Substitutions in a minibinder designed against a peptidase

Target peptidase: MSTPPLYGNLVPLDREAHKHLRLKTELPTVDRVAGLNSLFLAVVEFAEACKEFPIVFVRVGEAPTDGSKQAVAPLAVMGLRAGSNLFVKDGKWTGNYVPAYLRRYPFAMARLDQDTDTVAVCYDSEWPGFSVTEGQALFGTDGEPTEFLSNARTFLENFEQESERTRHACQALQELDLLQDMRFEATLGNGEKLDVDGFLAVDEKKLAELPDAKVVELHRNGLLSLLEMHRISMGNMNRLAVQQANQA

Starting minibinder: MSKLFNGYDFDELVNGSDYFKKNFKEVRKLRKEAEEAYKKGDIEKLKEILKEVKDIKDNIPDGDKDEKEYTEEYLLRKLIKYIAKLIKELFKQ

This is the structural model for those sequences.
Amino acid sequence: MSTPPLYGNLVPLDREAHKHLRLKTELPTVDRVAGLNSLFLAVVEFAEACKEFPIVFVRVGEAPTDGSKQAVAPLAVMGLRAGSNLFVKDGKWTGNYVPAYLRRYPFAMARLDQDTDTVAVCYDSEWPGFSVTEGQALFGTDGEPTEFLSNARTFLENFEQESERTRHACQALQELDLLQDMRFEATLGNGEKLDVDGFLAVDEKKLAELPDAKVVELHRNGLLSLLEMHRISMGNMNRLAVQQANQA
Amino acid sequence: MSKLFNGYDFDELVNGSDYFKKNFKEVRKLRKEAEEAYKKGDIEKLKEILKEVKDIKDNIPDGDKDEKEYTEEYLLRKLIKYIAKLIKELFKQ
């Protein structure tokens, strides 16, 4: 995969090359996510997301060679089959919560190899909402970012901070060895068979057997709350399975 | 068993930095060569690399370029400035 999920082609914004570039904000970015069954979810989002989405963990990066645990990241599950998103209907998002990953689209932040002192705002050039004639300008006539672009940059900066907090939280969870490979299987009322695998979830037995001192530690550092919201979220798997069956 | 959830790099999930590293490997290779030459104080090698980068950039069409060609030209322009800065820093010593 050469681009982050949702993105087709990343292009760095440049005040000279893109001085006339605009973004039509009335086009629903939800069309872009209609084929994605899952999206990255920062831990700050768990409290709202757990009400509607299964939240699972997946392995990321290469397996370490030094015996350490492989890194994980949290995803919000939106569909139970590849190419499915049960939160997109008739070009509209049907959930109460919109993941930050979708809200930042079509922009992304990148550190460019050629200039390690510069973090660039990039855009997805395949998004049809970009235009040179219609929409919100990215740059003013003086070549400075507009308020619109500046607000997008601020969102991206906050997203980066929350993503780093998420990386650290997931590192801590892996050090505790509380996650296990998991599989969701169901046969629906319409006869459809679902087999959702390739994710990790909390090992209920290991969690229940934690020493008291460890439970206090997890409460005080906020990890217990994240684990509990993840556990609550797993009830949404059955809800999505019913939605999947009704879609036929 | 990665049927529904494919493997990711964390940075691929979050930001665009891995995209540039993976899709413009020649530019990254030249940057690494320039950094190695700088660490050795090898001004002649830096000048060779600078010329190579400029030649690659000059082969990209001025007009009618697609967005990947635009992005490559952008990255090469940034690399040219970076190498020039490195050469200038070595001359100050």

All structures here are computed, and every gain, loss or lack of change is a calculated estimate, not a measurement.

1. With E67H and Y74M, the design ranks far better than the starting binder and becomes the running best. Both positions lie in the binder's fifth helix. His67 keeps the hydrogen bond Glu67 made to target Ser125, adds a backbone hydrogen bond to Asn9 and rests against Glu126. Met74 retains target Pro12 but trades Asp14 and Leu112 for Val11, Ala17 and His18. Removing an acid near Glu126 and supplying a flexible nonpolar chain may both help, though their shares cannot be separated.

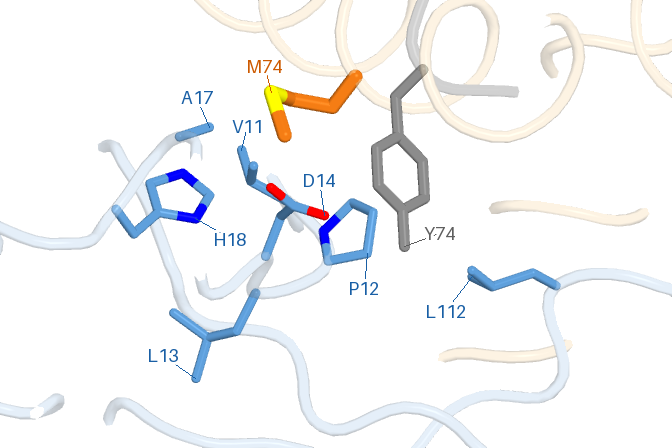
Y74M near target Val11, Pro12, Ala17 and His18, with the old side chain gray, the new one orange and target residues blue. Dashes in these pictures mark polar contacts in a single prediction; the text counts only contacts that most of the models share.

2. S17T and Y70K increase predicted affinity, and both are carried forward. In a binder loop, Thr17 preserves serine's contact with target Arg111 and the hydrogen bond to its backbone. In the fifth helix, Tyr70 lay against target Val11 and hydrogen-bonded to His18, whereas Lys70 only grazes Val11 and Ser125. These contacts do not explain the gain.

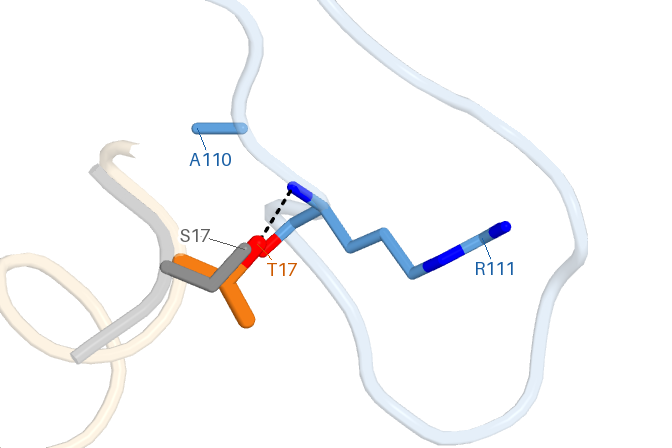
S17T beside target Ala110 and Arg111.

3. The design carrying Y19L and K22A ranks far worse, leaving the running best unchanged. In the binder's second helix, Tyr19 lay against target Ser2, Thr3 and Leu10 and hydrogen-bonded to Asn9, while Lys22 only brushed Ser2. The variant cannot be placed reliably on the target. Leucine has neither ring nor hydroxyl, making it the likelier cause, although removing Lys22 may contribute.

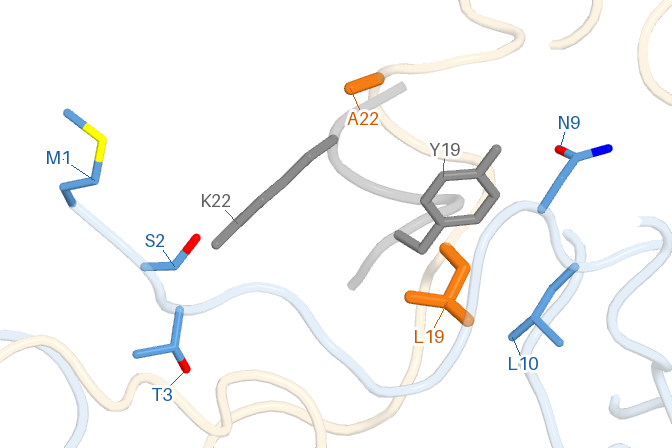
Y19L and K22A near target Ser2, Thr3, Asn9 and Leu10.

4. The calculation favors F10W with E35K, and this design becomes the running best. In the binder's first helix, Trp10 keeps the contacts of Phe10 with target Phe40, Ala73, Thr166 and Arg167, but loses Val60 and Ser163. In the third helix, Glu35 sat near the like-charged target Asp115, and Lys35 now forms a salt bridge with it. Binder Asn15 also gains a hydrogen bond to target Arg104. Turning repulsion into attraction is the simplest explanation, but neither substitution is tested alone.

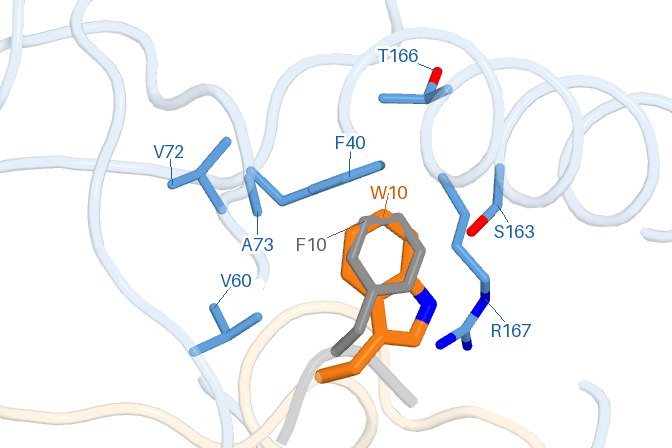
F10W among target Phe40, Val60, Ala73, Thr166 and Arg167.

5. Predicted affinity decreases sharply with Y8F and H67E, which are not kept. In the binder's opening loop, Phe8 retains tyrosine's contact with target Val58 and its backbone hydrogen bond to Gly61, and adds Leu75. Glu67 still hydrogen-bonds to target Asn9 and Ser125, but brings a negative charge close to Glu126. Binder Thr17, Tyr19 and Asn23 also lose hydrogen bonds to the target backbone. Repulsion at position 67 is a plausible cause, consistent with the first design.

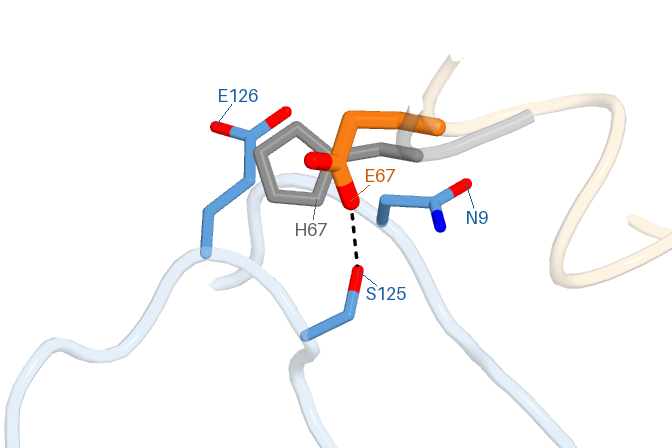
H67E beside target Asn9, Ser125 and Glu126.

6. F20L combined with M74E is strongly disfavored, and the running best stands. Phe20, in the binder's second helix, occupied a largely nonpolar patch formed by target Pro12, Ala110, Leu112 and Cys122. Met74 touched Pro12, Ala17 and His18. No dependable binding mode emerges for the variant. Leucine may underfill the patch, and glutamate would put a charge where methionine made nonpolar contacts; either could account for the loss.

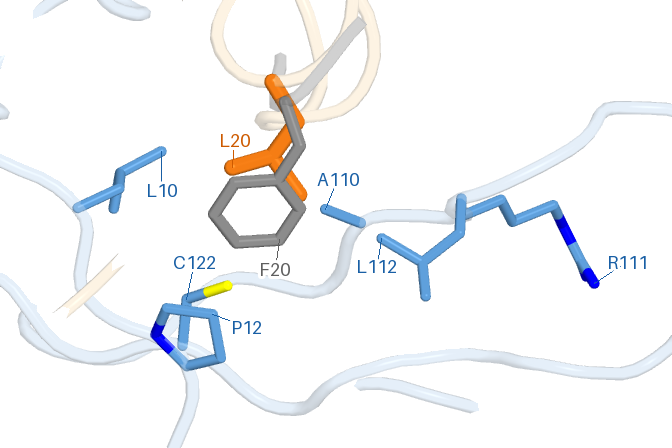
F20L near target Pro12, Ala110, Leu112 and Cys122.

7. A design with E12D and L13F, both in the first helix, ranks worse and is set aside. Glu12 hydrogen-bonded to target Ser2, but the shorter Asp12 only skims Pro4, Pro5 and Tyr101. Phe13 keeps leucine's contact with target Leu75 and adds Phe40 and Ala73, while its backbone hydrogen bond moves from Tyr101 to Arg104. Binder Val14 loses target Phe40 and Phe159, and binder Asn15 loses its bond to Arg104. The ring may therefore gain contacts at its neighbors' expense.

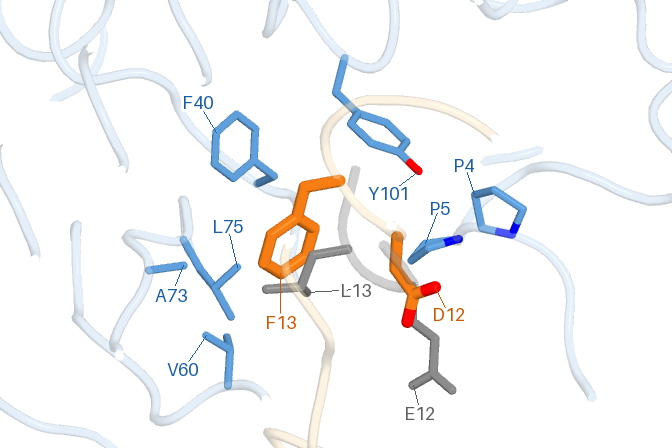
L13F and E12D near target Pro4, Pro5, Phe40, Ala73, Leu75 and Tyr101.

8. L13I and H67L bring a large decrease in predicted affinity, so neither is retained. Leu13 touched target Leu75 and made a backbone hydrogen bond to Tyr101, and His67 bonded to target Asn9 and Ser125. The variant's position on the target is uncertain. Isoleucine branches closer to the backbone and may fit this helical site poorly, while the side chain of Leu67 cannot hydrogen-bond.

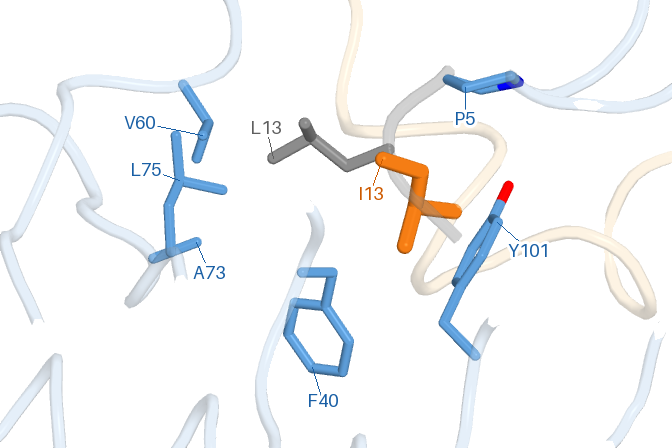
L13I near target Phe40, Ala73, Leu75 and Tyr101.

9. With E12L and L13K, the design ranks far worse and the running best is again unchanged. Leu12 cannot reproduce the side-chain hydrogen bonding of Glu12, whose partner was target Ser2. Lys13 introduces a charge where leucine met the nonpolar target Leu75. No reliable complex is obtained, so a mismatch in polarity at either site remains an inference.

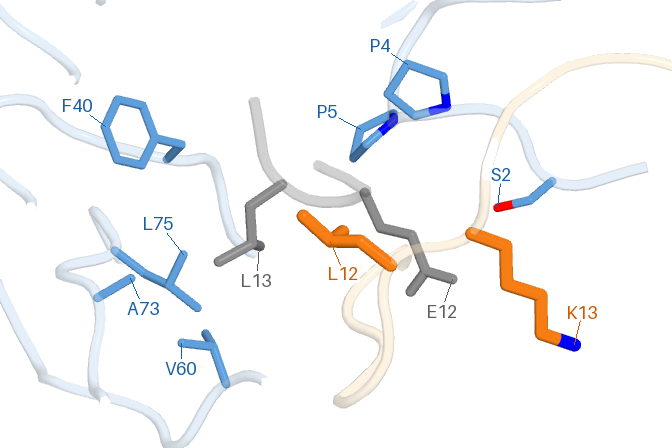
E12L and L13K, laid onto the earlier design's pose, near target Ser2, Pro5, Phe40 and Leu75.

10. The calculation strongly disfavors Y19F with H67F, and both are dropped. In the running best, Tyr19 contacts target Leu10 and hydrogen-bonds to its backbone, while His67 sits against Asn9, Ser125 and Glu126. The variant has no well-defined placement. Both substitutions keep a ring but remove its polar atoms, suggesting that aromatic bulk is insufficient at one or both sites.

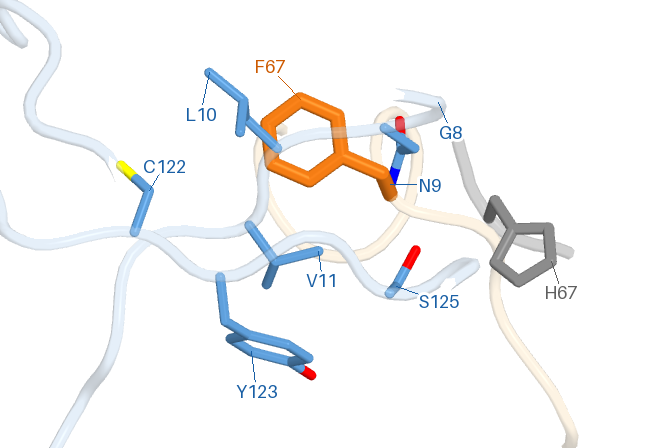
H67F, laid onto the earlier design's pose, near target Asn9, Val11 and Ser125.

11. F5Q and V14E lower predicted affinity greatly and are not carried forward. Phe5, in the opening loop, nestled among target Ser38, Val56, Val58, Leu75, Val77, Gly198 and Phe199. Gln5 instead touches Leu36 and makes backbone hydrogen bonds to Asn37 and Ser38. In the first helix, Val14 contacted target Phe40 and Phe159, whereas Glu14 forms a salt bridge with Arg167 but also approaches the like-charged Glu164. The binder shifts, and its Leu4 loses target Asn37, Leu80 and Arg81. The new polar contacts apparently cannot replace the hydrophobic ones.

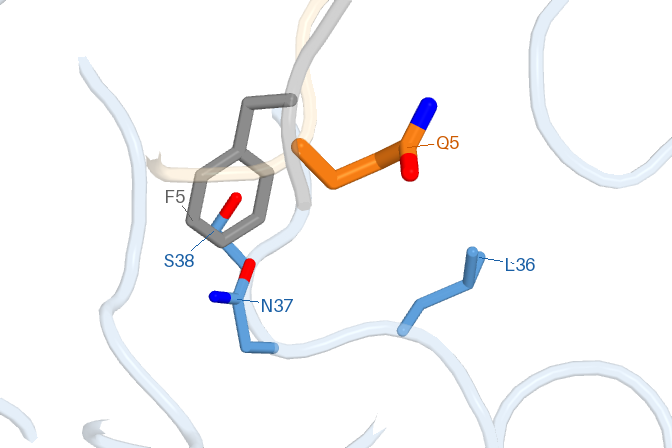
F5Q, with the old binder laid onto the new pose, near target Leu36, Asn37 and Ser38.

12. The design containing F5Y and Y8K ranks worse, so the running best remains. Tyr5 touches only target Val58 and Val60, leaving most of the Phe5 pocket. Lys8 keeps the backbone hydrogen bond to target Gly61 and adds a bond to the backbone of Thr3, but loses Val58. Binder Leu4 again parts from target Asn37, Leu80 and Arg81. As with glutamine, a polar group at position 5 seems ill suited to this pocket.

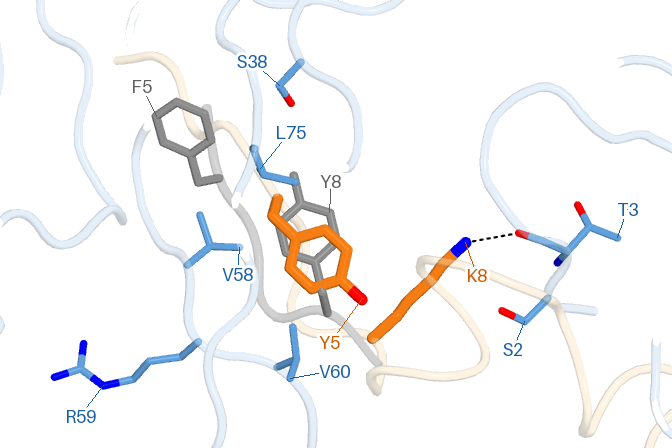
F5Y and Y8K near target Thr3, Val58, Val60 and Leu75.

13. Predicted affinity falls steeply with N15G and F24L, and neither is kept. Both are binder loop positions. Asn15 lay against target Pro4 and Tyr7 and hydrogen-bonded to Arg104, while Phe24 made only a glancing contact with Met1. The calculation does not settle on a trustworthy complex. Glycine removes a side chain and loosens the backbone, which may explain this, although Phe24 could matter to the binder's own fold.

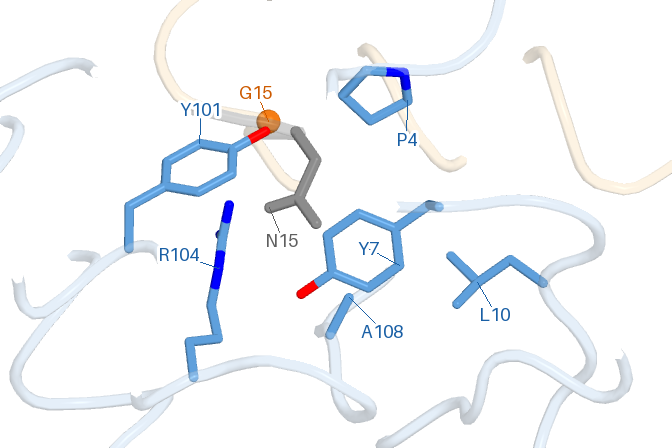
N15G near target Pro4, Tyr7 and Arg104.

14. H67L paired with K70F is strongly disfavored and does not replace the running best. Leu67 lacks the polar ring that lay against target Asn9, Ser125 and Glu126. Phe70 adds hydrophobic bulk where lysine scarcely reached target Val11 and Ser125. The binder again cannot be positioned with confidence. Every design that replaces His67 ranks far worse, which implicates this position, though each also carries another substitution.

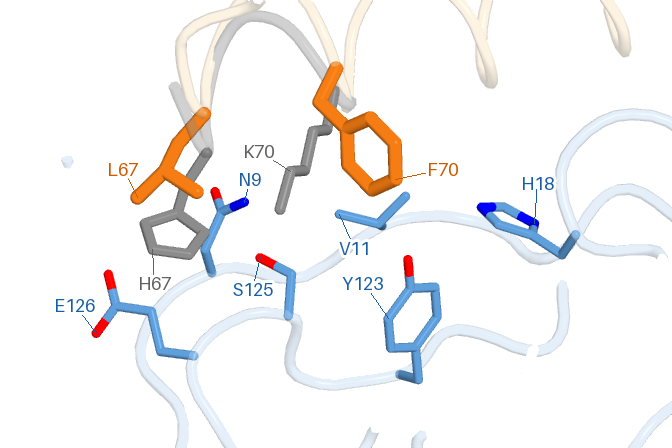
H67L and K70F near target Asn9, Val11, His18, Ser125 and Glu126.

The best design overall is design 4, which carries F10W, S17T, E35K, E67H, Y70K and Y74M. It ranks far better than the start, and its interface is predicted with confidence.

Final minibinder: MSKLFNGYDWDELVNGTDYFKKNFKEVRKLRKEAKEAYKKGDIEKLKEILKEVKDIKDNIPDGDKDHKEKTEEMLLRKLIKYIAKLIKELFKQ

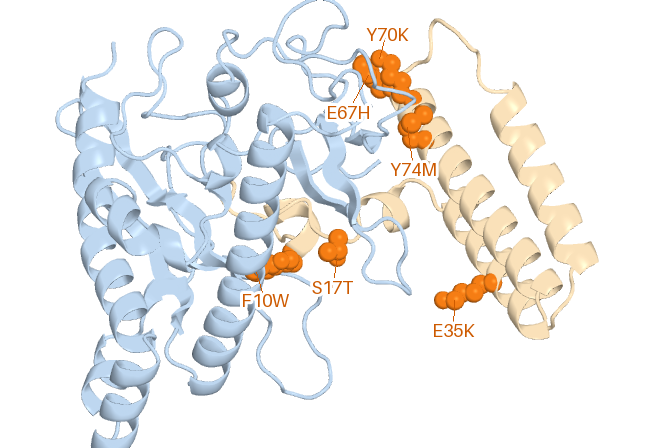
The final complex, with the target pale blue, the binder pale orange and the side chains that differ from the start as orange spheres.

Against this target, the predictions favor hydrophobic anchors supported by well-placed polar groups. Binder Phe5 fills the pocket around target Val56, Leu75 and Phe199, with binder Leu4 alongside. Binder Trp10, Leu13 and Val14 cover the surface around target Phe40 and Leu75, and binder Phe20 and Met74 flank target Pro12. The favored polar residues are His67 near target Asn9 and Ser125, Tyr19 at the backbone of target Leu10, Asn15 at target Arg104, Glu12 at target Ser2 and Lys35 opposite target Asp115.

The predictions argue against polar or charged side chains at binder positions 5, 13, 14 and 74, a smaller residue at 20, and reshaping Leu13. They also disfavor removing hydrogen-bonding groups at 15, 19 and 67, and placing acids beside target Asp115 or Glu126. Because the substitutions come in pairs, each single-position preference is an inference.